# Fitting a nanobody to the strand face of a DUF1905 protein

The nanobody covers a surface of its target, a DUF1905 domain-containing protein, that is built mostly from beta strands. Aromatic side chains and isoleucines make much of this face hydrophobic, while a glutamate and a nearby loop lysine add a charged patch. All structures and effects on binding described here are computed predictions, not measurements.

Target sequence: MFIRSRSKIWLYSGDKAAWHFLTLSNVAAEKLKAAFKQPRRGWGSIPVIVQIGKSQWKTSVFPESKLGIFILPIKAKVRKVENIKHGRTVSFTIEVDRWK

Starting nanobody: QVQLQESGGGLVQAGGSLRLSCAASGSTFNIYAMGWYRQAPGKQRELVAAITNVDILYYANSVKGRFTISRDNAANTVYLQMNSLKPEDTAVYYCNVDIPGGPPRFRGYWGQGTQVTVSS

In silico complex, binder last:
């Protein structure tokens, strides 16, 4: 099952590294939790397969516990190949990586 | 480090309106979400409304259609427009911001709270 979502790409600038993220829509987050079938509490990520344009890769989505939202890191290589820049809106699909 | 300055609370008659403001200063470039919680006497603090840095909105069911959250990114300020107020909305309202504490973790910062009192 493929779950579709859109998000502006956003930047987190930490002390030692910058990170690029997407945020799953509320609908996508609920579908993802239902597909995974084991809600996580506290330390919890969901292994996923992500597709943006022609790029597909394995990663994890991470919960923001207060709002029940998941964020998704984007590799630099994918950003280059797909010409993704900060502040742009990106369409993507995800599915649970059941073999992770 | 983030400092929060809240304003706009007070006493209002039922059916009235108030607008809360919360301005964030300090290390604000990493703010992921801004919003409000409220706590009435004898109740647990509850999330009222929030807006993310990608404009995802949240509203508690009890305030949908009556409250509107918005933000001014240039001023790092979030607003809560509260219309059609009811005595049940009486609470201390707290501004809250979330900043990633180091992905994937999040850390919250809180205002001191502003009292909203809705009289019959």
């Amino acid at each position: 099952m493929f779950i579709r979502s859109r998000s502006k790409i956003w930047l987190y600038s930490g002390d030692k590294a910058a990170w690029h993220f997407l945020t799953l829509s509320n609908v996508a987050a609920e579908k993802l939790k239902a597909a995974f079938k084991q809600p996580r509490r506290g330390w919890g990520s969901i292994p996923v397969i992500v597709q943006i344009g022609k790029s597909q890769w394995k990663t994890s989505v991470f919960p923001e516990s207060k709002l029940g939202i998941f964020i998704l890191p984007i590799k630099a290589k994918v950003r280059k190949v797909e010409n993704i820049k900060h502040g742009r809106t990106v369409s993507f699909t995800i599915e649970v990586d059941r073999w992770k | 480090q983030v400092q929060l300055q809240e304003s706009g609370g007070g006493l209002v008659q039922a059916g009235g309106s108030l607008r809360l403001s919360c301005a964030a200063s300090g290390s604000t470039f990493n703010i992921y979400a801004m919003g409000w919680y409220r706590q009435a006497p004898g109740k647990q603090r509850e999330l009222v409304a929030a807006i993310t840095n990608v404009d995802i909105l949240y509203y508690a069911n009890s305030v949908k259609g009556r409250f509107t959250i918005s933000r001014d990114n240039a001023a790092n300020t979030v607003y809560l427009q509260m219309n059609s107020l009811k005595p049940e909305d009486t609470a201390v309202y707290y501004c809250n911001v979330d900043i990633p504490g180091g992905p994937p973790r999040f850390r919250g910062y809180w205002g001191q709270g502003t009292q909203v009192t809705v009289s019959s």

Numbering runs sequentially along each chain, without an antibody scheme. At the start, the binder's CDR1 lies against target Trp10, Tyr12 and Ser13, and CDR2 meets Lys8, Trp10, Thr23 and Leu67. CDR3 stretches across the target's aromatics to Glu64 and Lys66. Each trial modifies the current lead, the best design so far, and is judged against it.

## Trial 1: Phe29Glu

Phe29 in CDR1 rests against target Ser13. Introducing Phe29Glu is predicted to lower binding, and the starting design stays. The variant has no reliable pose, but a charged glutamate is plausibly a poor substitute for a ring that may also support the loop.

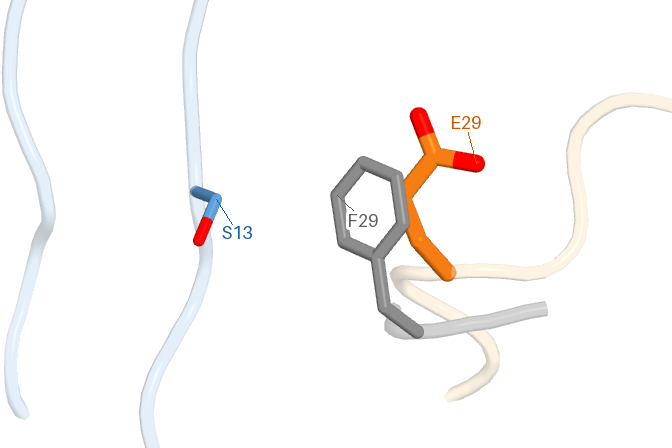
Phe29Glu beside target Ser13, with the old side chain gray, the new one orange and the target's residues blue. These views use one predicted model apiece and draw its polar contacts as dashes; the description keeps to bonds found in a majority of the models.

## Trial 2: Asn53Thr

Asn53 in CDR2 lies against target Trp10. Under Asn53Thr, the modelled affinity moves downward, so asparagine remains. The new contacts are uncertain, though threonine branches close to the backbone and may fit less comfortably beside the indole than a flat amide does.

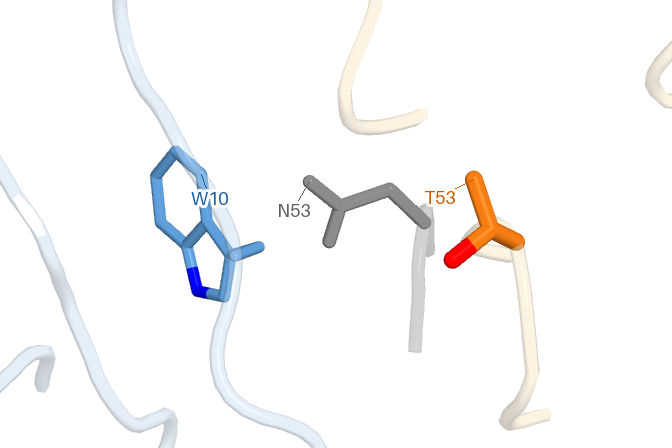
Asn53Thr near target Trp10, overlaid on the earlier design's pose.

## Trial 3: Asp98Trp

Asp98 in CDR3 forms a salt bridge with target Lys66 while sitting near the like charge of Glu64. Asp98Trp is a predicted loss for binding and is dropped. No dependable pose emerges. Losing the bridge and adding bulk may cost more than relieving the repulsion returns.

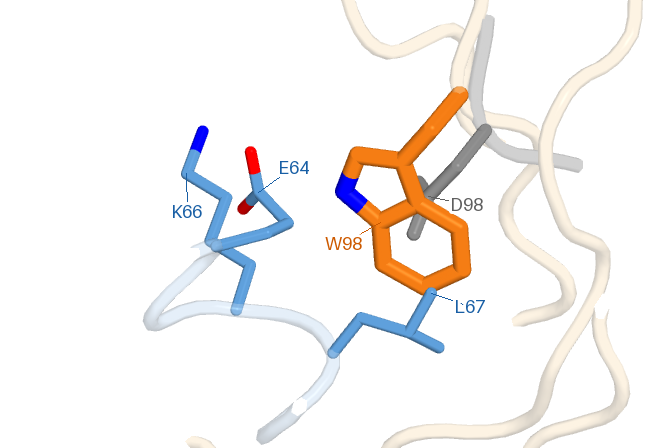
Asp98Trp with target Glu64, Lys66 and Leu67.

## Trial 4: Pro100Met

Pro100 in CDR3 touches target Trp10 and Tyr12, and its backbone hydrogen-bonds to Tyr12. Pro100Met is expected to improve binding greatly, and the variant becomes the current lead.

Met100 gives up that hydrogen bond but keeps both rings and reaches target Phe21 and Ile71. Elsewhere, binder Tyr58 now meets target Asn26 and Ile69, hydrogen-bonding to the former. The long, flexible side chain probably fills hydrophobic space that proline cannot reach, and the Tyr58 contacts suggest that the binder also settles a little differently.

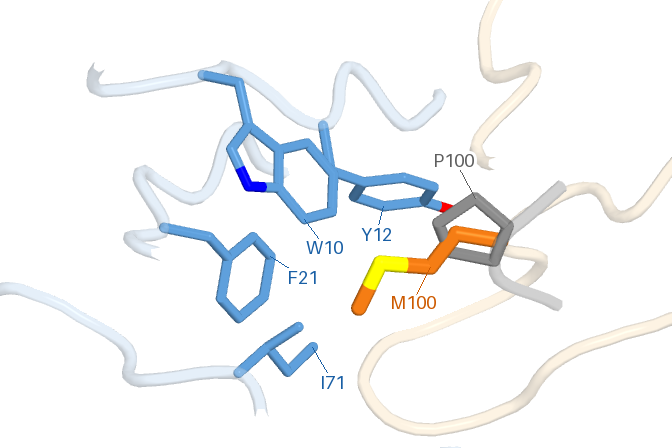
Pro100Met among target Trp10, Tyr12, Phe21 and Ile71.

## Trial 5: Thr52Arg

Thr52 in CDR2 only grazes target Ile69. Introducing Thr52Arg is predicted to lower binding sharply, so threonine stays. The variant cannot be placed with confidence. A light contact need not mean spare room, and arginine may be too long and too charged for this spot.

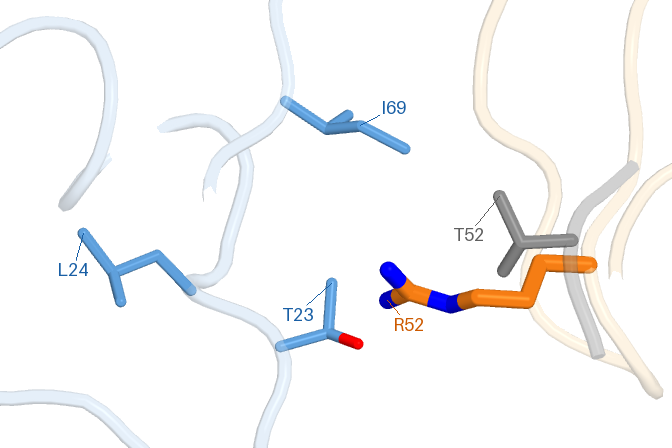
Thr52Arg near target Thr23, Leu24 and Ile69, overlaid on the earlier pose.

## Trial 6: Tyr32Arg

In the current lead, Tyr32 of CDR1 nestles among target Trp10, Glu64, Ile69 and Ile71. Under Tyr32Arg, the computed affinity moves steeply downward, and the mutation is discarded. There is no trustworthy pose to inspect. Arginine could in principle pair with Glu64, but the other neighbors are hydrophobic and probably need a ring.

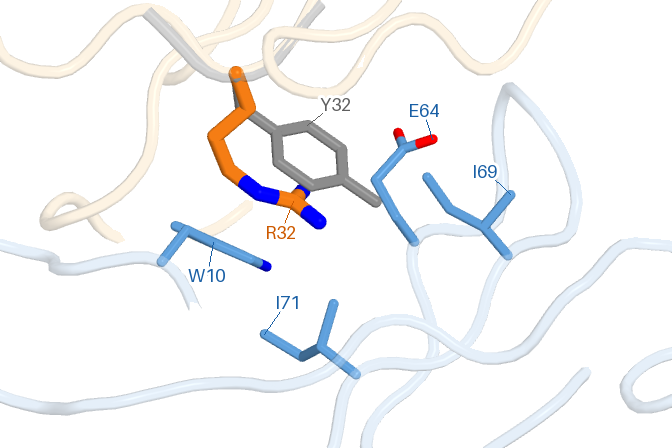
Tyr32Arg with target Trp10, Glu64, Ile69 and Ile71, overlaid on the earlier pose.

## Trial 7: Asn53Trp

Binder Asn53 still leans on target Trp10. Asn53Trp is a large predicted loss for binding and is not kept. With the pose unresolved, nothing shows the two indoles stacking, and the site may simply not accommodate that shape.

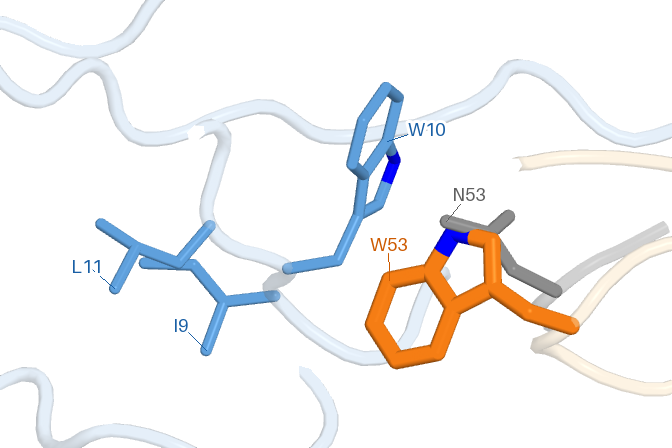
Asn53Trp near target Ile9, Trp10 and Leu11, overlaid on the earlier pose.

## Trial 8: Asn96Ser

Asn96, at the base of CDR3, hydrogen-bonds to target Lys66. Asn96Ser is expected to weaken binding severely, leaving the current lead in place. The variant's geometry is uncertain, but serine is shorter and may be unable to reach the lysine.

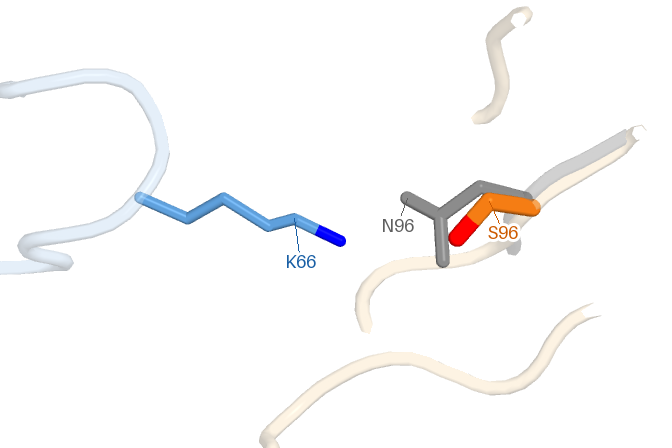
Asn96Ser and target Lys66, overlaid on the earlier pose.

## Trial 9: Ile56Met

Ile56 in CDR2 sits against target Thr23. Introducing Ile56Met is predicted to lower binding substantially, so isoleucine remains. No convincing pose results. Since both residues are hydrophobic, the difference may lie in isoleucine's compact, branched shape.

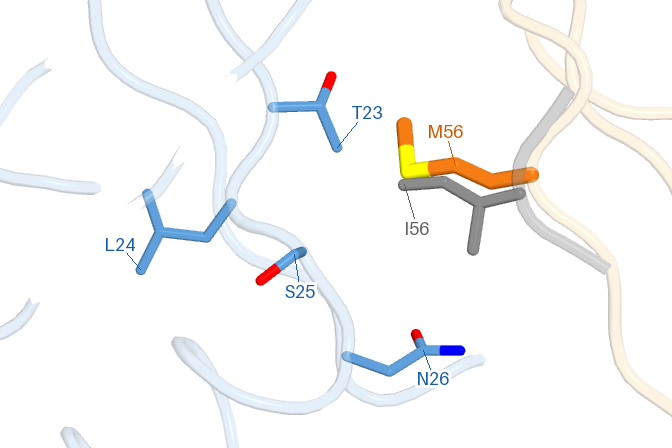
Ile56Met along target Thr23 to Asn26, overlaid on the earlier pose.

## Trial 10: Asn30Ile and Val54Tyr

Asn30 in CDR1 touches target Tyr12 and hydrogen-bonds to the backbone of Ser13, while Val54 in CDR2 contacts target Lys8, Trp10 and Thr23. Under Asn30Ile with Val54Tyr, the modelled affinity moves far downward, and neither is kept. The placement is unreliable. Isoleucine cannot make the side-chain hydrogen bond and tyrosine may crowd the strand, but their effects cannot be separated.

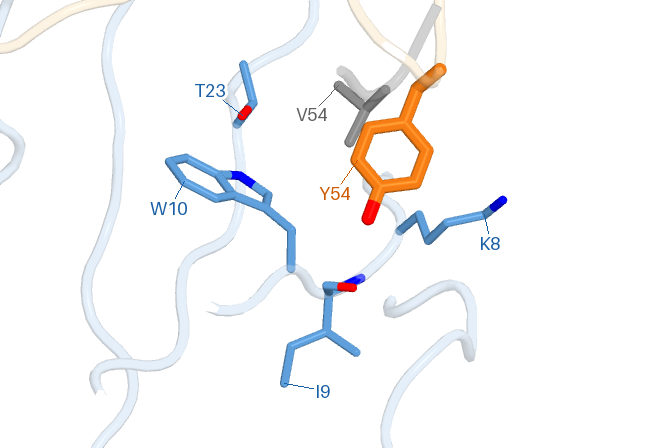
Val54Tyr near target Lys8, Ile9, Trp10 and Thr23, overlaid on the earlier pose.

## Trial 11: Asn53Val and Pro104Glu

Binder Asn53 contacts target Trp10, and Pro104 in CDR3 contacts target Phe62. Asn53Val with Pro104Glu is a heavy predicted loss for binding, and both are dropped. Without a settled pose, either could be responsible: valine removes the amide, and glutamate brings charge toward an aromatic surface.

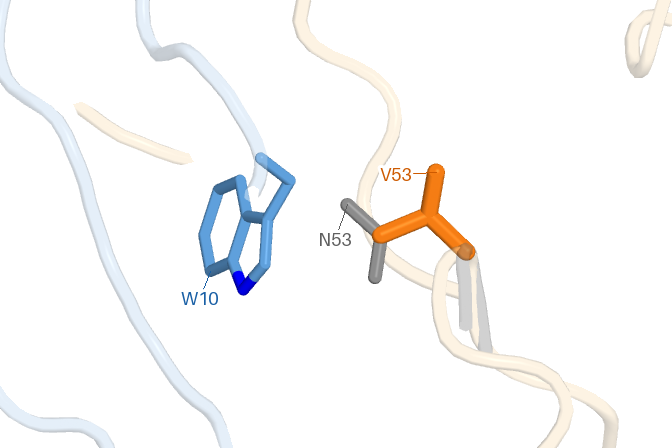
Asn53Val beside target Trp10, overlaid on the earlier pose.

## Trial 12: Asn53Asp

This mutation keeps the shape of binder Asn53, next to target Trp10, but turns its amide into a carboxylate. Asn53Asp is expected to weaken binding greatly and is rejected. Again the pose is indeterminate. Size alone cannot explain the losses with threonine, tryptophan and aspartate, so the position seems to need asparagine's combination of shape, neutrality and hydrogen bonding, perhaps to hold the CDR2 turn.

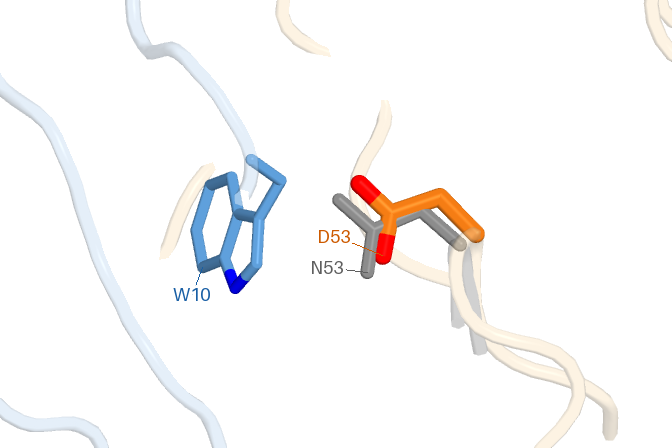
Asn53Asp beside target Trp10, overlaid on the earlier pose.

## Trial 13: Gly101Met

Gly101 in CDR3 hydrogen-bonds through its backbone to target Tyr12. Introducing Gly101Met is predicted to leave binding essentially intact, and the current lead stands. Methionine keeps that bond and adds no contact, which suggests that its side chain has little to engage here.

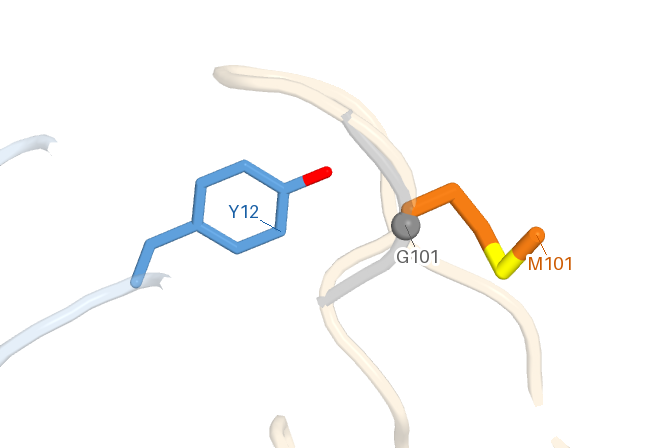
Gly101Met beside target Tyr12.

## Trial 14: Pro104Phe

Binder Pro104 touches only target Phe62. Under Pro104Phe, the predicted affinity moves upward, and the mutation joins Met100 in the current lead.

Phe104 retains target Phe62 and adds Trp19, Phe21, Ile71 and Pro73. In exchange, binder Met100 loses target Ile71, and binder Pro103 loses target Phe21. The broad ring probably covers this hydrophobic cluster well enough to outweigh what its neighbors surrender.

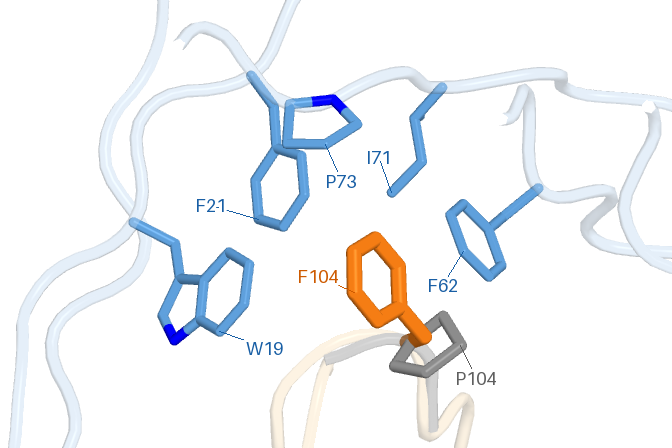
Pro104Phe among target Trp19, Phe21, Phe62, Ile71 and Pro73.

## Trial 15: Ile56His and Phe104Leu

Binder Ile56 rests on target Thr23, and binder Phe104 occupies the cluster just described. Ile56His with Phe104Leu is a computed loss for binding, so neither is carried forward.

His56 keeps target Thr23 and adds Ser25, but binder Leu57 loses its backbone hydrogen bond to target Asn26. Leu104 holds target Phe21, Phe62 and Ile71 while losing Trp19 and Pro73. Reduced hydrophobic coverage, a disturbed CDR2 or both could account for the result.

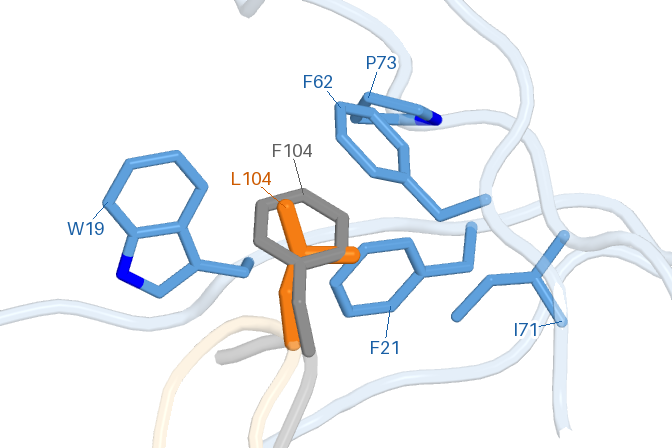
Phe104Leu with target Trp19, Phe21, Phe62, Ile71 and Pro73.

## Trial 16: Tyr32Phe and Gly108Asp

In the current lead, binder Tyr32 now touches just target Glu64 and Ile69, and Gly108 in CDR3 makes no consistent contact. Tyr32Phe with Gly108Asp is expected to improve binding, and both enter the current lead.

Phe32 keeps those contacts and recovers target Trp10 and Ile71. Asp108 lies against target Lys66 and forms a salt bridge with it, despite being near Glu64. The lysine also gains a hydrogen bond from binder framework Tyr37, while binder Asp98 loses its salt bridge and settles against Glu64. A better-seated ring and a reorganized network around the lysine are both plausible causes, and neither mutation can be credited alone.

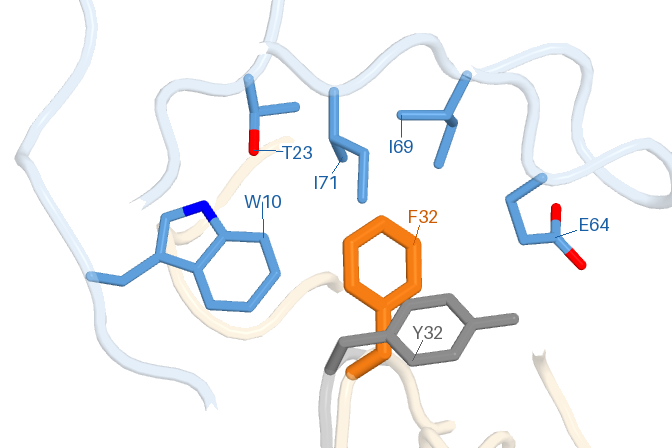
Tyr32Phe among target Trp10, Thr23, Glu64, Ile69 and Ile71.

## Trial 17: Gly101Thr

Binder Gly101 now only brushes target Tyr12. Introducing Gly101Thr is predicted to leave binding about the same, so glycine stays. Threonine's contact is equally marginal, and a new backbone hydrogen bond from binder Gly102 to Tyr12 brings no evident benefit.

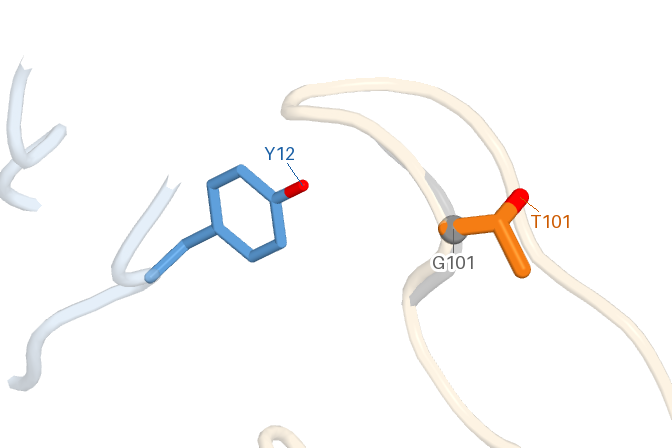
Gly101Thr beside target Tyr12.

## Trial 18: Asp98Tyr

Binder Asp98 lies against target Glu64, acid beside acid. Under Asp98Tyr, the modelled affinity moves downward, and aspartate is retained.

Tyr98 hydrogen-bonds to Glu64 and contacts both it and Lys66, which looks attractive locally. Binder Val54 also regains target Thr23, and binder Asp108 is no longer close to Glu64. However, binder Leu47 and Ala50 both lose target Leu67. As may have happened with tryptophan, the bulky ring could be displacing this target loop from the binder.

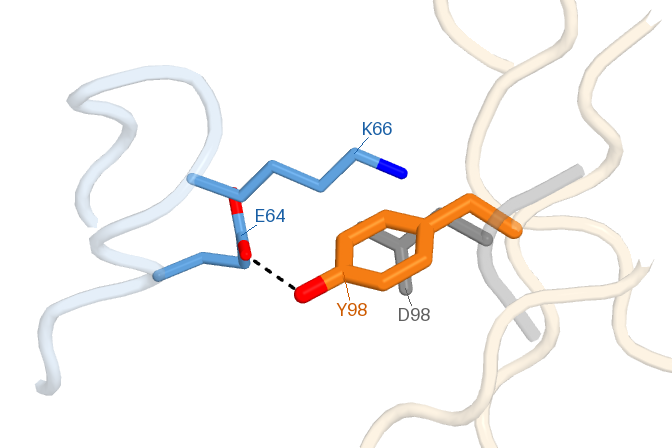
Asp98Tyr with target Glu64 and Lys66.

## The resulting design and what the target wants

The best design comes from trial 16 and carries Tyr32Phe, Pro100Met, Pro104Phe and Gly108Asp. It is predicted to bind far better than the starting nanobody, with a confidently modelled interface.

Final nanobody: QVQLQESGGGLVQAGGSLRLSCAASGSTFNIFAMGWYRQAPGKQRELVAAITNVDILYYANSVKGRFTISRDNAANTVYLQMNSLKPEDTAVYYCNVDIMGGPFRFRDYWGQGTQVTVSS

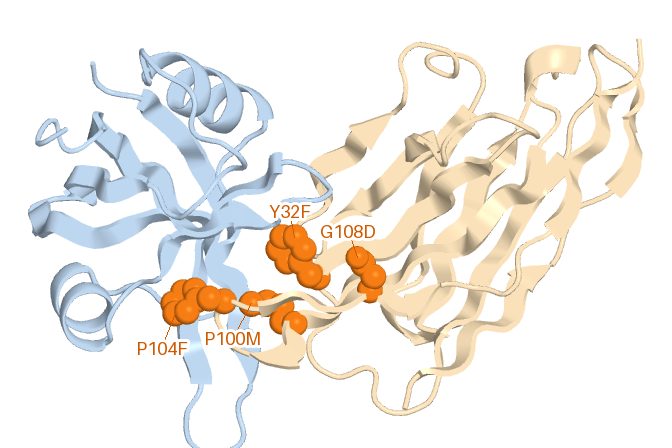
The final complex, with the target pale blue, the binder pale orange and the side chains that differ from the start as orange spheres.

The predictions favor generous hydrophobic side chains where CDR3 meets the target's aromatics: methionine at binder position 100 against Trp10, Tyr12 and Phe21, and phenylalanine at 104 against Trp19, Phe21, Phe62 and Pro73. They also favor, as a pair, phenylalanine at 32 over the target's isoleucines and aspartate at 108, which joins binder Tyr37 and Asn96 around target Lys66.

On the binder, they favor keeping Asn53, Asn96 and Ile56, where even conservative replacements fare badly, whereas position 101 accepts methionine or threonine without gain. They argue against glutamate at 29, arginine at 32 or 52, and large aromatics at 98. Added bulk is predicted to help where it reaches the target's hydrophobic face and leaves the loop carrying Lys66 and Leu67 engaged.